Nanobody mutations against a GNAT acetyltransferase

The starting design is a 113-residue nanobody modelled against a GNAT acetyltransferase domain-containing protein from Prosthecobacter debontii, possibly one domain of it. The binder lies across the target's helices and pairs with one of its strands.

Target sequence: MEALECLLEYGFDTLGLHRVIAITSDQNHAAASLFRRLGFRQEAHHIEHRWYKSSWESEFVFALLKREWELRSQKEA

Starting nanobody: QVQLVESGGGLVQPGRSLRLSCAASGYPIRHFNVAWYRQAPGKQRELVASIFILGFTIYADSVKGRFTISRDNGKNTVYLQMNSLKPEDTAVYYCNVFPYDYWGQGTQVTVSS

Modelled complex:
């Protein structure tokens, strides 16, 4: 949680990024839960699109806009 | 104290690929979150990609689908695979361990005809 918040704060607040993309295995439930808690929106689920270690792996793609990051900070206050 | 050394930069033509390496010494890289940043002359530093201890990755929108960050704990190294390179990717690329704020010296990537 803290490291990702630090990266997002630096990227959005200091470096002025507009949008970031987060990618994780759809089996990484901890990462997916973290993204949802931070206000990321799931924009894709790539089903069995990657061959990895003798099986097909699926991935979630999440995104977060700067304005969404700023609105989340207001709601938490 | 961790030391970071970037390598793999060079001059390449548009559309080609390069793989950058960020080799760590002093501590195991598996215990750190690692990011790649880049800075072109006269421009502000820009986040490129990051890989987290928890196993997920973050990308700037400008490199999505072209760049892939990965980690090899056995070699104590984080990689940035850069495909479909464009002239606007020209910059010095730095790796960073955060939140501890350790930086490498940078490696130059130049994409030019």
């Amino acid at each position: 949680m803290e490291a990702l918040e630090c990266l997002l704060e630096y990227g959005f607040d200091t470096l002025g990024l507009h949008r970031v993309i987060a990618i994780t295995s759809d089996q990484n439930h901890a990462a997916a839960s973290l993204f949802r808690r931070l206000g990321f929106r799931q924009e894709a689920h790539h089903i069995e699109h990657r061959w990895y270690k003798s099986s097909w792996e699926s991935e979630f793609v999440f995104a977060l806009l700067k304005r969404e990051w700023e609105l989340r900070s207001q709601k938490e206050a | 104290q961790v030391q970071l050394v970037e390598s793999g930069g060079g001059l390449v033509q548009p559309g080609r690929s390069l793989r950058l390496s960020c080799a760590a010494s002093g501590y195991p890289i598996r215990h750190f979150n690692v990011a790649w940043y880049r800075q072109a002359p006269g421009k502000q530093r820009e986040l490129v990609a990051s890989i987290f201890i928890l196993g997920f990755t973050i990308y700037a929108d400008s490199v999505k689908g072209r760049f892939t960050i990965s980690r090899d704990n056995g070699k104590n190294t984080v990689y940035l695979q850069m495909n479909s390179l464009k002239p606007e990717d020209t910059a010095v690329y730095y790796c960073n361990v955060f939140p501890y704020d350790y930086w490498g010296q940078g490696t130059q990537v130049t994409v030019s005809s």

Numbering runs sequentially along each chain, without an antibody scheme. All structures and binding outcomes here are computed predictions; nothing has been measured.

In CDR2, binder Thr57 and Tyr59 form backbone hydrogen bonds with target Ile23 and Ile21, while Phe52, Phe56 and Ile58 cover a hydrophobic surface around target Leu4. Phe98 in CDR3 meets target Ala3 and Leu7. From the framework, Tyr37, Gln44 and Leu47 reach the target between Leu7 and Leu17, and Asp61 forms a salt bridge with target Arg19. Each step mutates the running best and is compared with it.

The first step, p.Ser50Phe, replaces a CDR2 serine that only grazes target Leu7. Predicted affinity falls sharply, and the variant has no reliable placement on the target. A ring might seem a good partner for leucine, but there is probably no room for one.

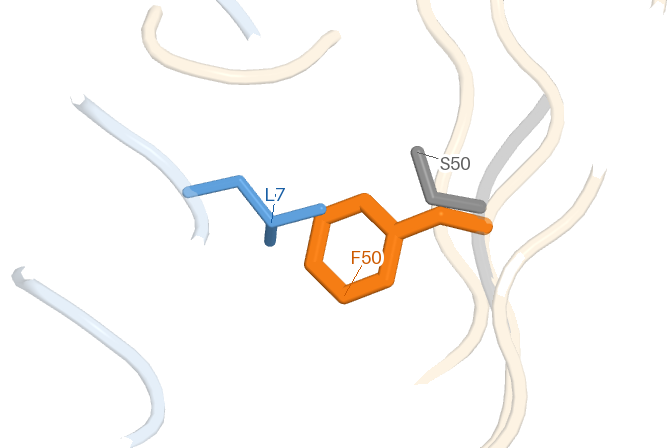
Binder p.Ser50Phe beside target Leu7, with the old side chain gray, the new one orange and target residues blue. The close-ups each come from a single predicted structure, whose polar contacts are dashed; the text counts only contacts that most of the models share.

Next, p.Ile58Trp changes a side chain resting on target Leu4, Leu7 and Ala22. Computed binding goes down steeply, leaving the pose uncertain. The indole is likely too bulky for this space between helix and strand.

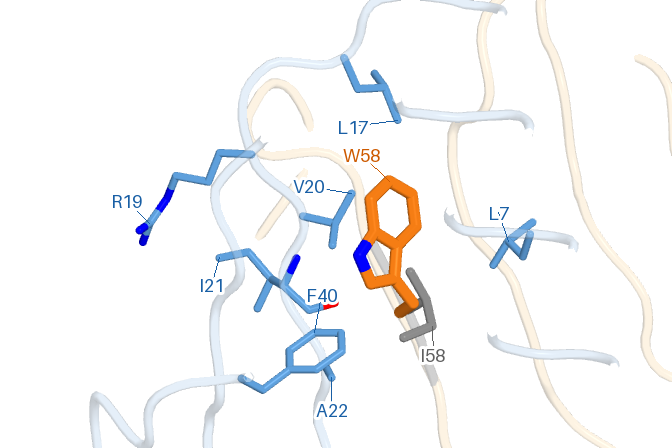
Binder p.Ile58Trp, overlaid on the earlier pose, near target Leu7, Val20, Ile21 and Ala22.

With p.Phe52Ile, the binder gives up a ring lying against target Ala3, Leu4 and Leu7. The result is a large fall in predicted affinity and no dependable complex. Isoleucine is also hydrophobic, so the ring's breadth and flatness probably matter.

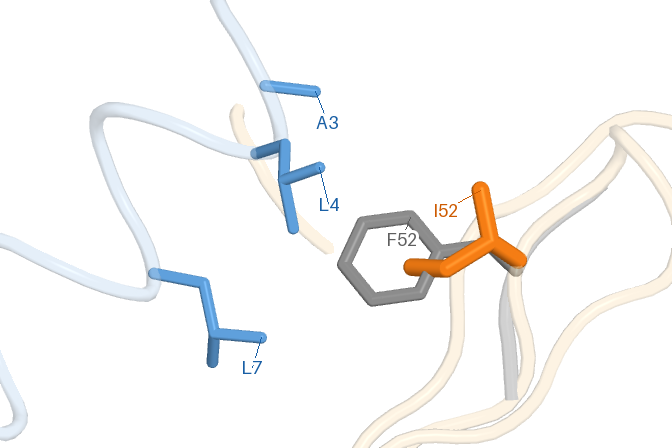
Binder p.Phe52Ile with target Ala3, Leu4 and Leu7.

In CDR1, p.Asn33Thr alters a residue that just brushes target Ala3. Computed binding goes down, and the pose becomes doubtful. So light a contact explains little, though threonine's branch near the backbone may fit poorly.

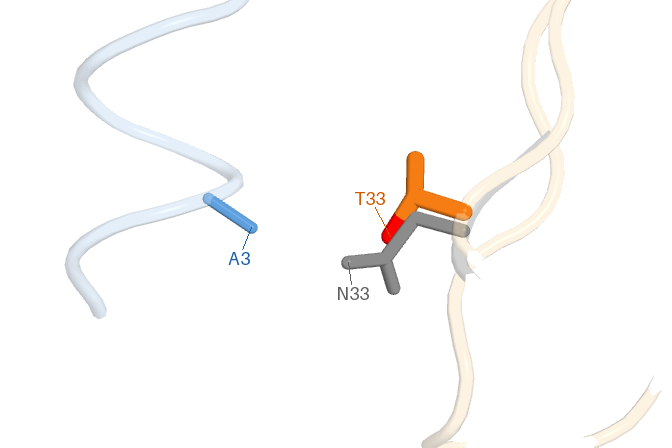
Binder p.Asn33Thr beside target Ala3.

The mutation p.Ile58Glu puts an acid where isoleucine meets target Leu4, Leu7 and Ala22. Predicted affinity falls far, with no trustworthy pose. Burying a carboxylate among nonpolar groups would cost it its water without supplying a partner.

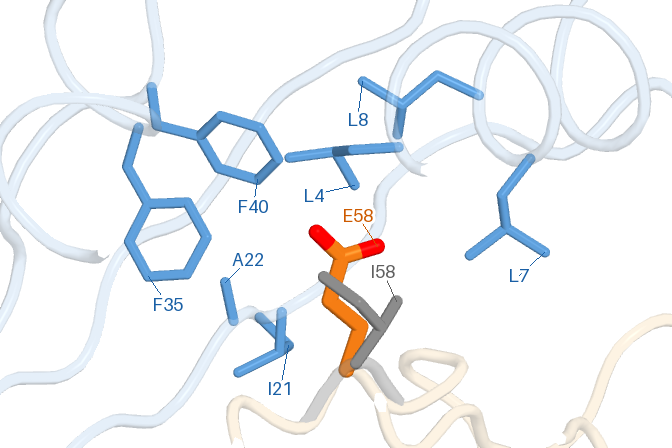
Binder p.Ile58Glu, overlaid on the earlier pose, near target Leu4, Leu7, Ala22 and Phe35.

In CDR3, p.Tyr100Arg replaces a tyrosine with no lasting target contact. Predicted affinity rises, and this variant becomes the running best. Arginine makes no steady contact either, so the contacts leave the gain unexplained.

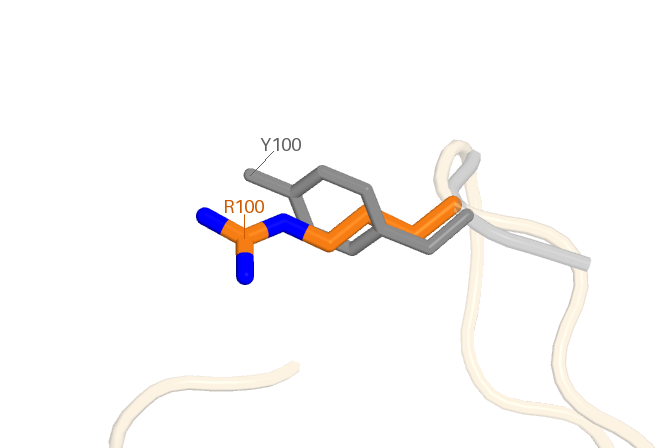
Binder p.Tyr100Arg, with no target residue close enough to draw.

Then comes p.Leu54Asn. In the running best, this leucine lies on target Ala30 and Ala31, and its backbone hydrogen-bonds to target Asn28. Computed binding goes down heavily, and no convincing pose emerges. Asparagine could keep the backbone bond, which suggests the loss lies in leucine's fit against the alanines.

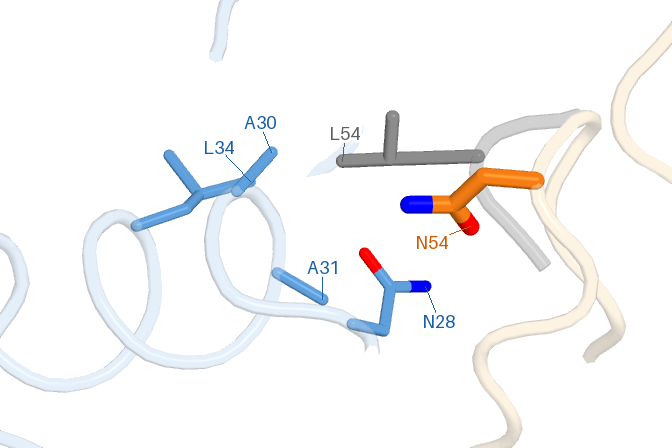
Binder p.Leu54Asn, overlaid on the earlier pose, near target Asn28, Ala30, Ala31 and Leu34.

The pair p.Leu54Trp/p.Phe56Val enlarges that same leucine and shrinks a phenylalanine nestled among target Leu4, Thr24, Ala31, Leu34 and Phe35. Predicted affinity falls steeply, without a settled pose. Tryptophan may crowd its site, or valine may leave a cavity; this step cannot separate the two.

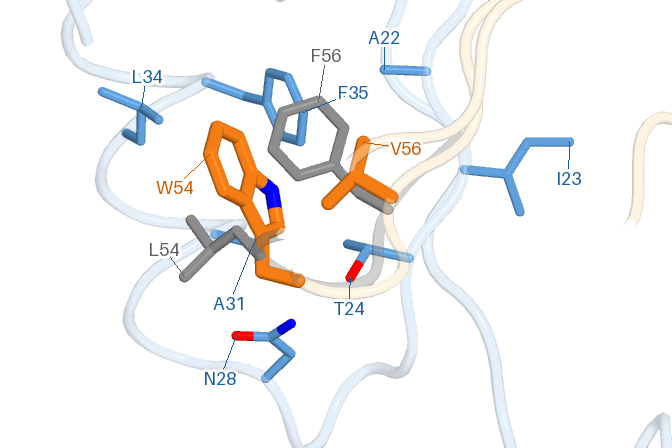
Binder p.Leu54Trp/p.Phe56Val with target Thr24, Asn28, Ala31, Leu34 and Phe35.

Another pair, p.Leu54His/p.Ile58Val, changes the leucine on target Ala30 and Ala31 and the isoleucine on target Leu4, Leu7 and Ala22. Down goes computed binding, by a wide margin, and the placement is unreliable. Histidine is more polar and valine is shorter, so either could weaken the hydrophobic packing.

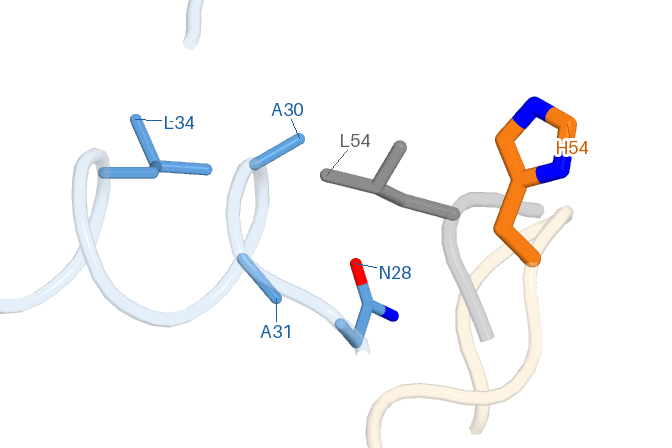
Binder p.Leu54His, overlaid on the earlier pose, near target Asn28, Ala30, Ala31 and Leu34.

With p.Asn33Ile, the light contact to target Ala3 is offered a hydrophobic side chain. Predicted affinity falls sharply, further than with threonine, and no pose is secure. Both replacements branch at the beta carbon and lack asparagine's amide, and either feature could be responsible.

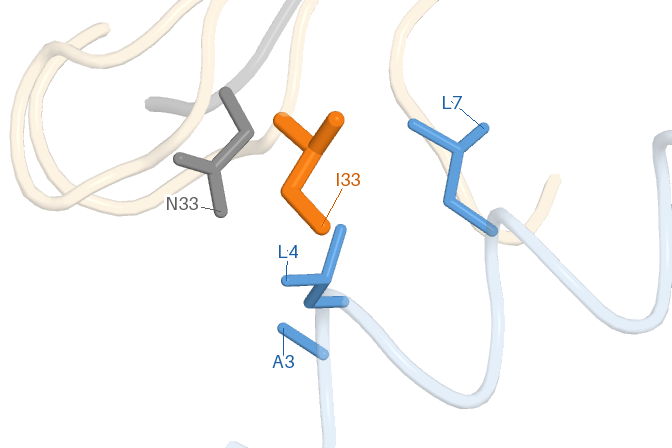
Binder p.Asn33Ile with target Ala3, Leu4 and Leu7.

The step p.Ser50Lys/p.Phe56Met replaces the serine skimming target Leu7 and the ring seated among target Leu4, Ala31 and Phe35. Computed binding goes far down, with no credible pose. Lysine may bring length and charge into a tight spot, and methionine may fill the ring's site poorly, but neither is tested alone.

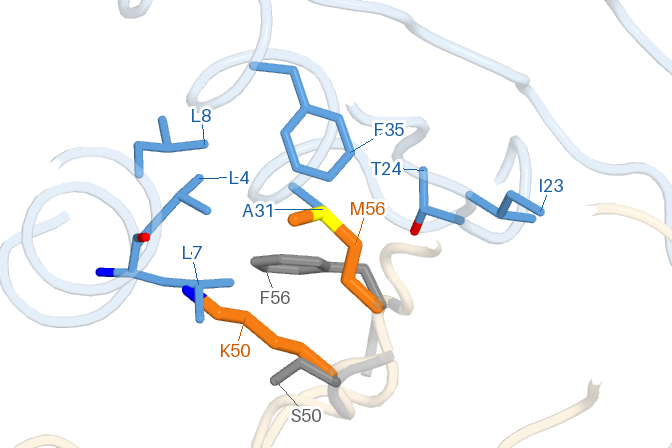
Binder p.Ser50Lys/p.Phe56Met, overlaid on the earlier pose, near target Leu4, Leu7, Ala31 and Phe35.

In p.Phe56Arg/p.Tyr59Phe, that ring changes together with a tyrosine that pairs backbones with target Ile21 and leans on target Ile23. A large fall in predicted affinity follows, and the complex is poorly defined. Charge in a hydrophobic site seems the likelier cause, though tyrosine's lost hydroxyl cannot be excluded.

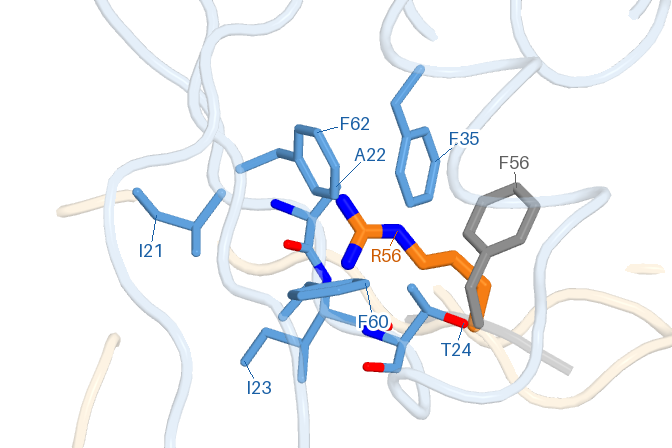
Binder p.Phe56Arg, overlaid on the earlier pose, near target Ala22, Ile23, Thr24 and Phe35.

The mutation p.Ser50Asp swaps the serine at the edge of target Leu7 for a short acid. Computed binding goes down sharply, and the binder finds no reliable position. Even aspartate is larger than serine, and its charge would face a leucine.

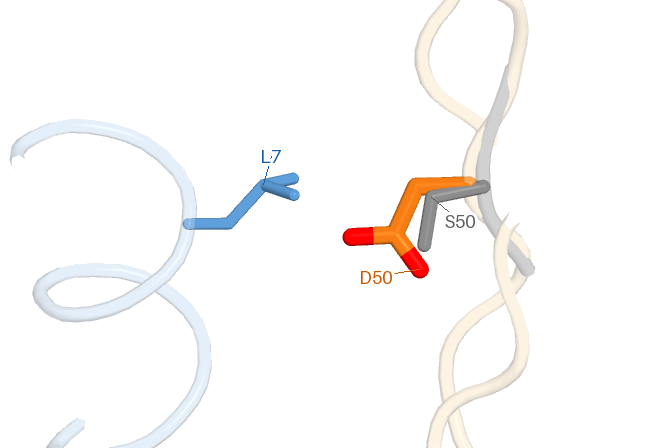
Binder p.Ser50Asp, overlaid on the earlier pose, beside target Leu7.

Next, p.Ser50Asn/p.Phe52Leu changes the same serine and the ring covering target Ala3, Leu4 and Leu7. Predicted affinity again falls a long way, leaving the pose unresolved. Crowding at binder position 50 or lost aromatic surface at 52 would each fit the earlier steps.

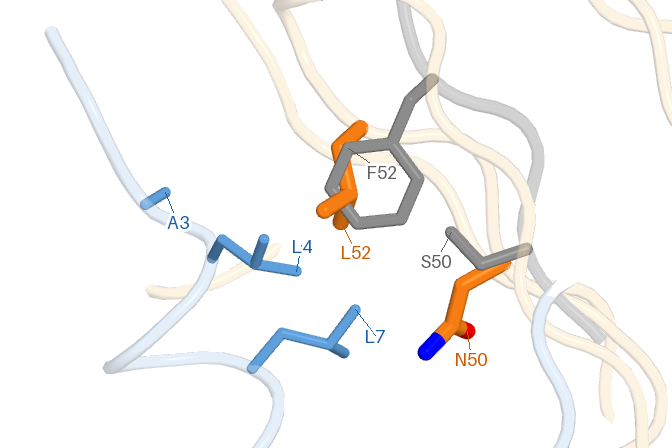
Binder p.Ser50Asn/p.Phe52Leu with target Ala3, Leu4 and Leu7.

In CDR1, p.Phe32Leu/p.Val34Ile alters two residues without steady target contacts. Computed binding goes up, and both mutations join p.Tyr100Arg in the running best. Neither new side chain keeps a contact with the target, but binder Ser50 now packs against target Leu7, and binder Pro99 against target Ala3. Repacking within the nanobody may shift its binding face, though the credit belongs to the pair.

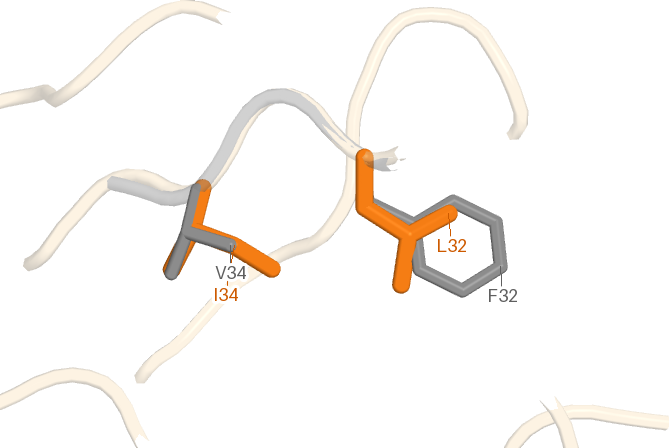
Binder p.Phe32Leu/p.Val34Ile, with no target residue near enough to show.

Nearby, p.His31Asp replaces a histidine that also has no persistent target contact. Predicted affinity is essentially unchanged, and the running best keeps histidine. Aspartate likewise stays clear of the target, which probably explains why the charge is tolerated.

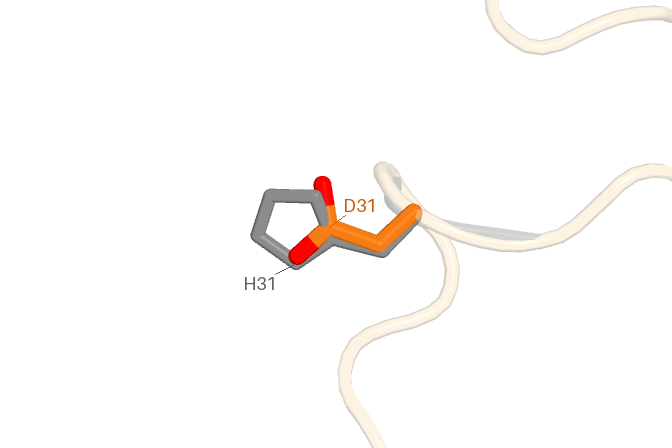
Binder p.His31Asp, with no target residue in drawing range.

With p.Ser50Gly, the side chain now pressing on target Leu7 is removed. Predicted affinity rises greatly, and the glycine is carried forward. It has no steady target contact itself. Binder Ile58 gains target Val20, while binder Leu47 loses target Leu17 and binder Pro99 loses target Ala3. Since every variant with a larger residue here fares badly, the extra room plausibly lets the surrounding side chains settle more closely.

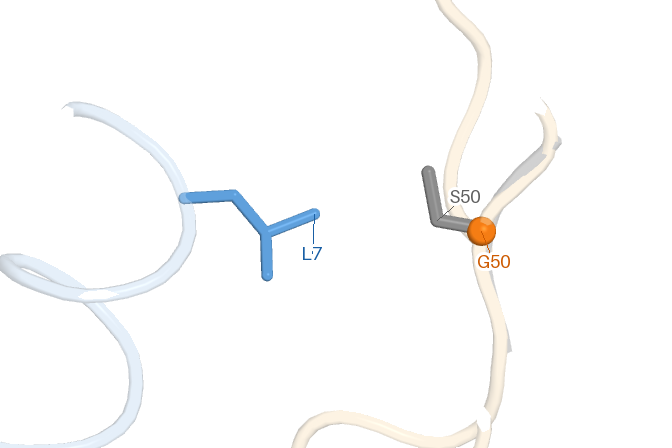
Binder p.Ser50Gly beside target Leu7.

The pair p.Gly55Arg/p.Ile58Leu changes a glycine that grazes target Thr24 and Asn28, and the isoleucine now on target Leu7, Val20 and Ala22. Computed binding holds about level, so neither mutation is kept. Arg55 hydrogen-bonds through its backbone to target Asn28, while Leu58 retains target Leu7 and Val20 but loses Ala22. Both may be tolerated, or a gain may cancel a loss.

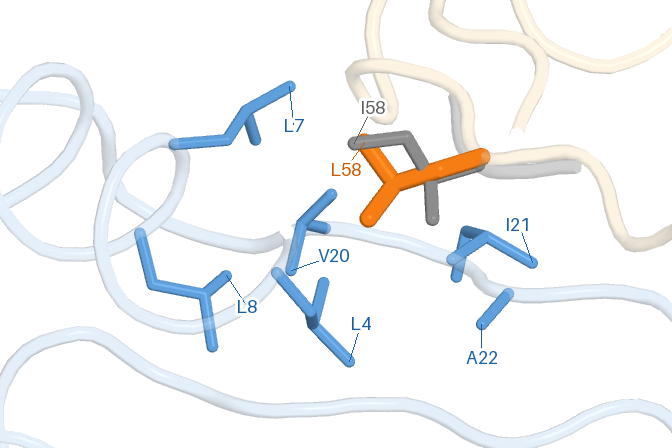
Binder p.Ile58Leu with target Leu4, Leu7, Val20 and Ala22.

The mutation p.Thr57Met replaces a threonine whose backbone pairs with that of target Ile23. Predicted affinity falls, and threonine stays. Methionine keeps the backbone bond, so the contacts do not account for the loss. Threonine's greater preference for strand geometry is one possible reason.

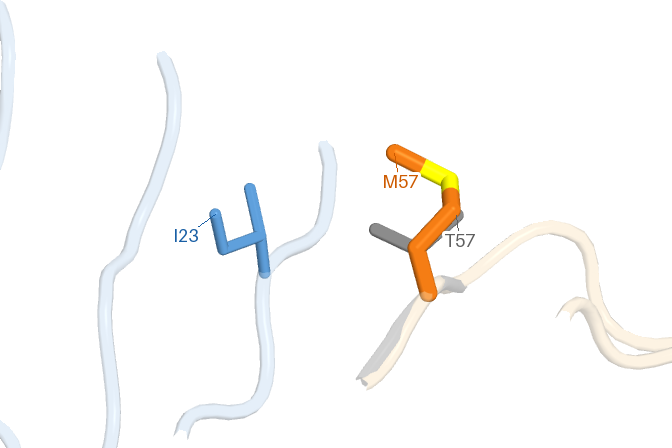
Binder p.Thr57Met beside target Ile23.

The best design overall is p.Phe32Leu/p.Val34Ile/p.Ser50Gly/p.Tyr100Arg, with a confidently modelled interface and predicted affinity far above the start.

Final nanobody: QVQLVESGGGLVQPGRSLRLSCAASGYPIRHLNIAWYRQAPGKQRELVAGIFILGFTIYADSVKGRFTISRDNGKNTVYLQMNSLKPEDTAVYYCNVFPRDYWGQGTQVTVSS

None of its four new residues contacts the target steadily, so their benefit appears indirect. Compared with the start, the interface adds binder Arg45 on target Tyr10 and Leu15, binder Trp103 on target Tyr10, and binder Pro99 on target Cys6.

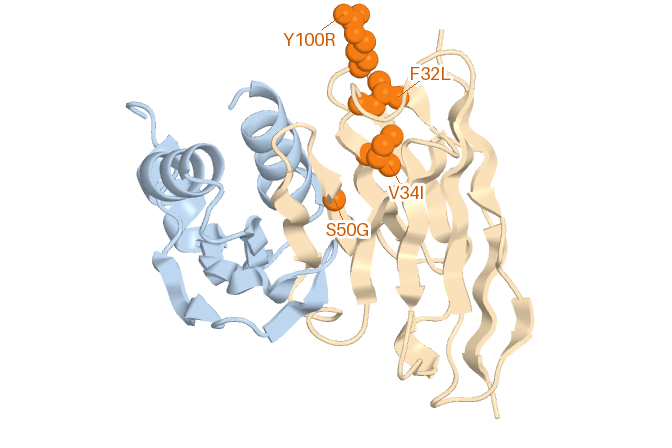
The whole final complex, with the target pale blue, the binder pale orange and side chains that differ from the start as orange spheres.

Against this target, the predictions favor closely fitted hydrophobic side chains beside a paired strand. On the binder, that means Phe52 over target Ala3, Leu4 and Leu7, Leu54 against target Ala30 and Ala31, and a medium aliphatic residue at 58, isoleucine or perhaps leucine. Phe56 has the broadest packing and is worth keeping, although it is only ever changed alongside another residue. Binder Thr57 and Tyr59 supply the strand pairing, with threonine preferred to methionine. Binder Phe98 on target Ala3 and Leu7, the framework contacts around target Tyr10 and Leu15, and binder Asp61's salt bridge to target Arg19 complete the modelled interface, but are untested by mutation.

The predictions also favor glycine at binder position 50, asparagine at 33, arginine at 100 and the Leu32 and Ile34 pair. They argue against bulk or charge at 50 and 58, a polar residue at 54, beta-branched residues at 33, and trading away the ring at 52.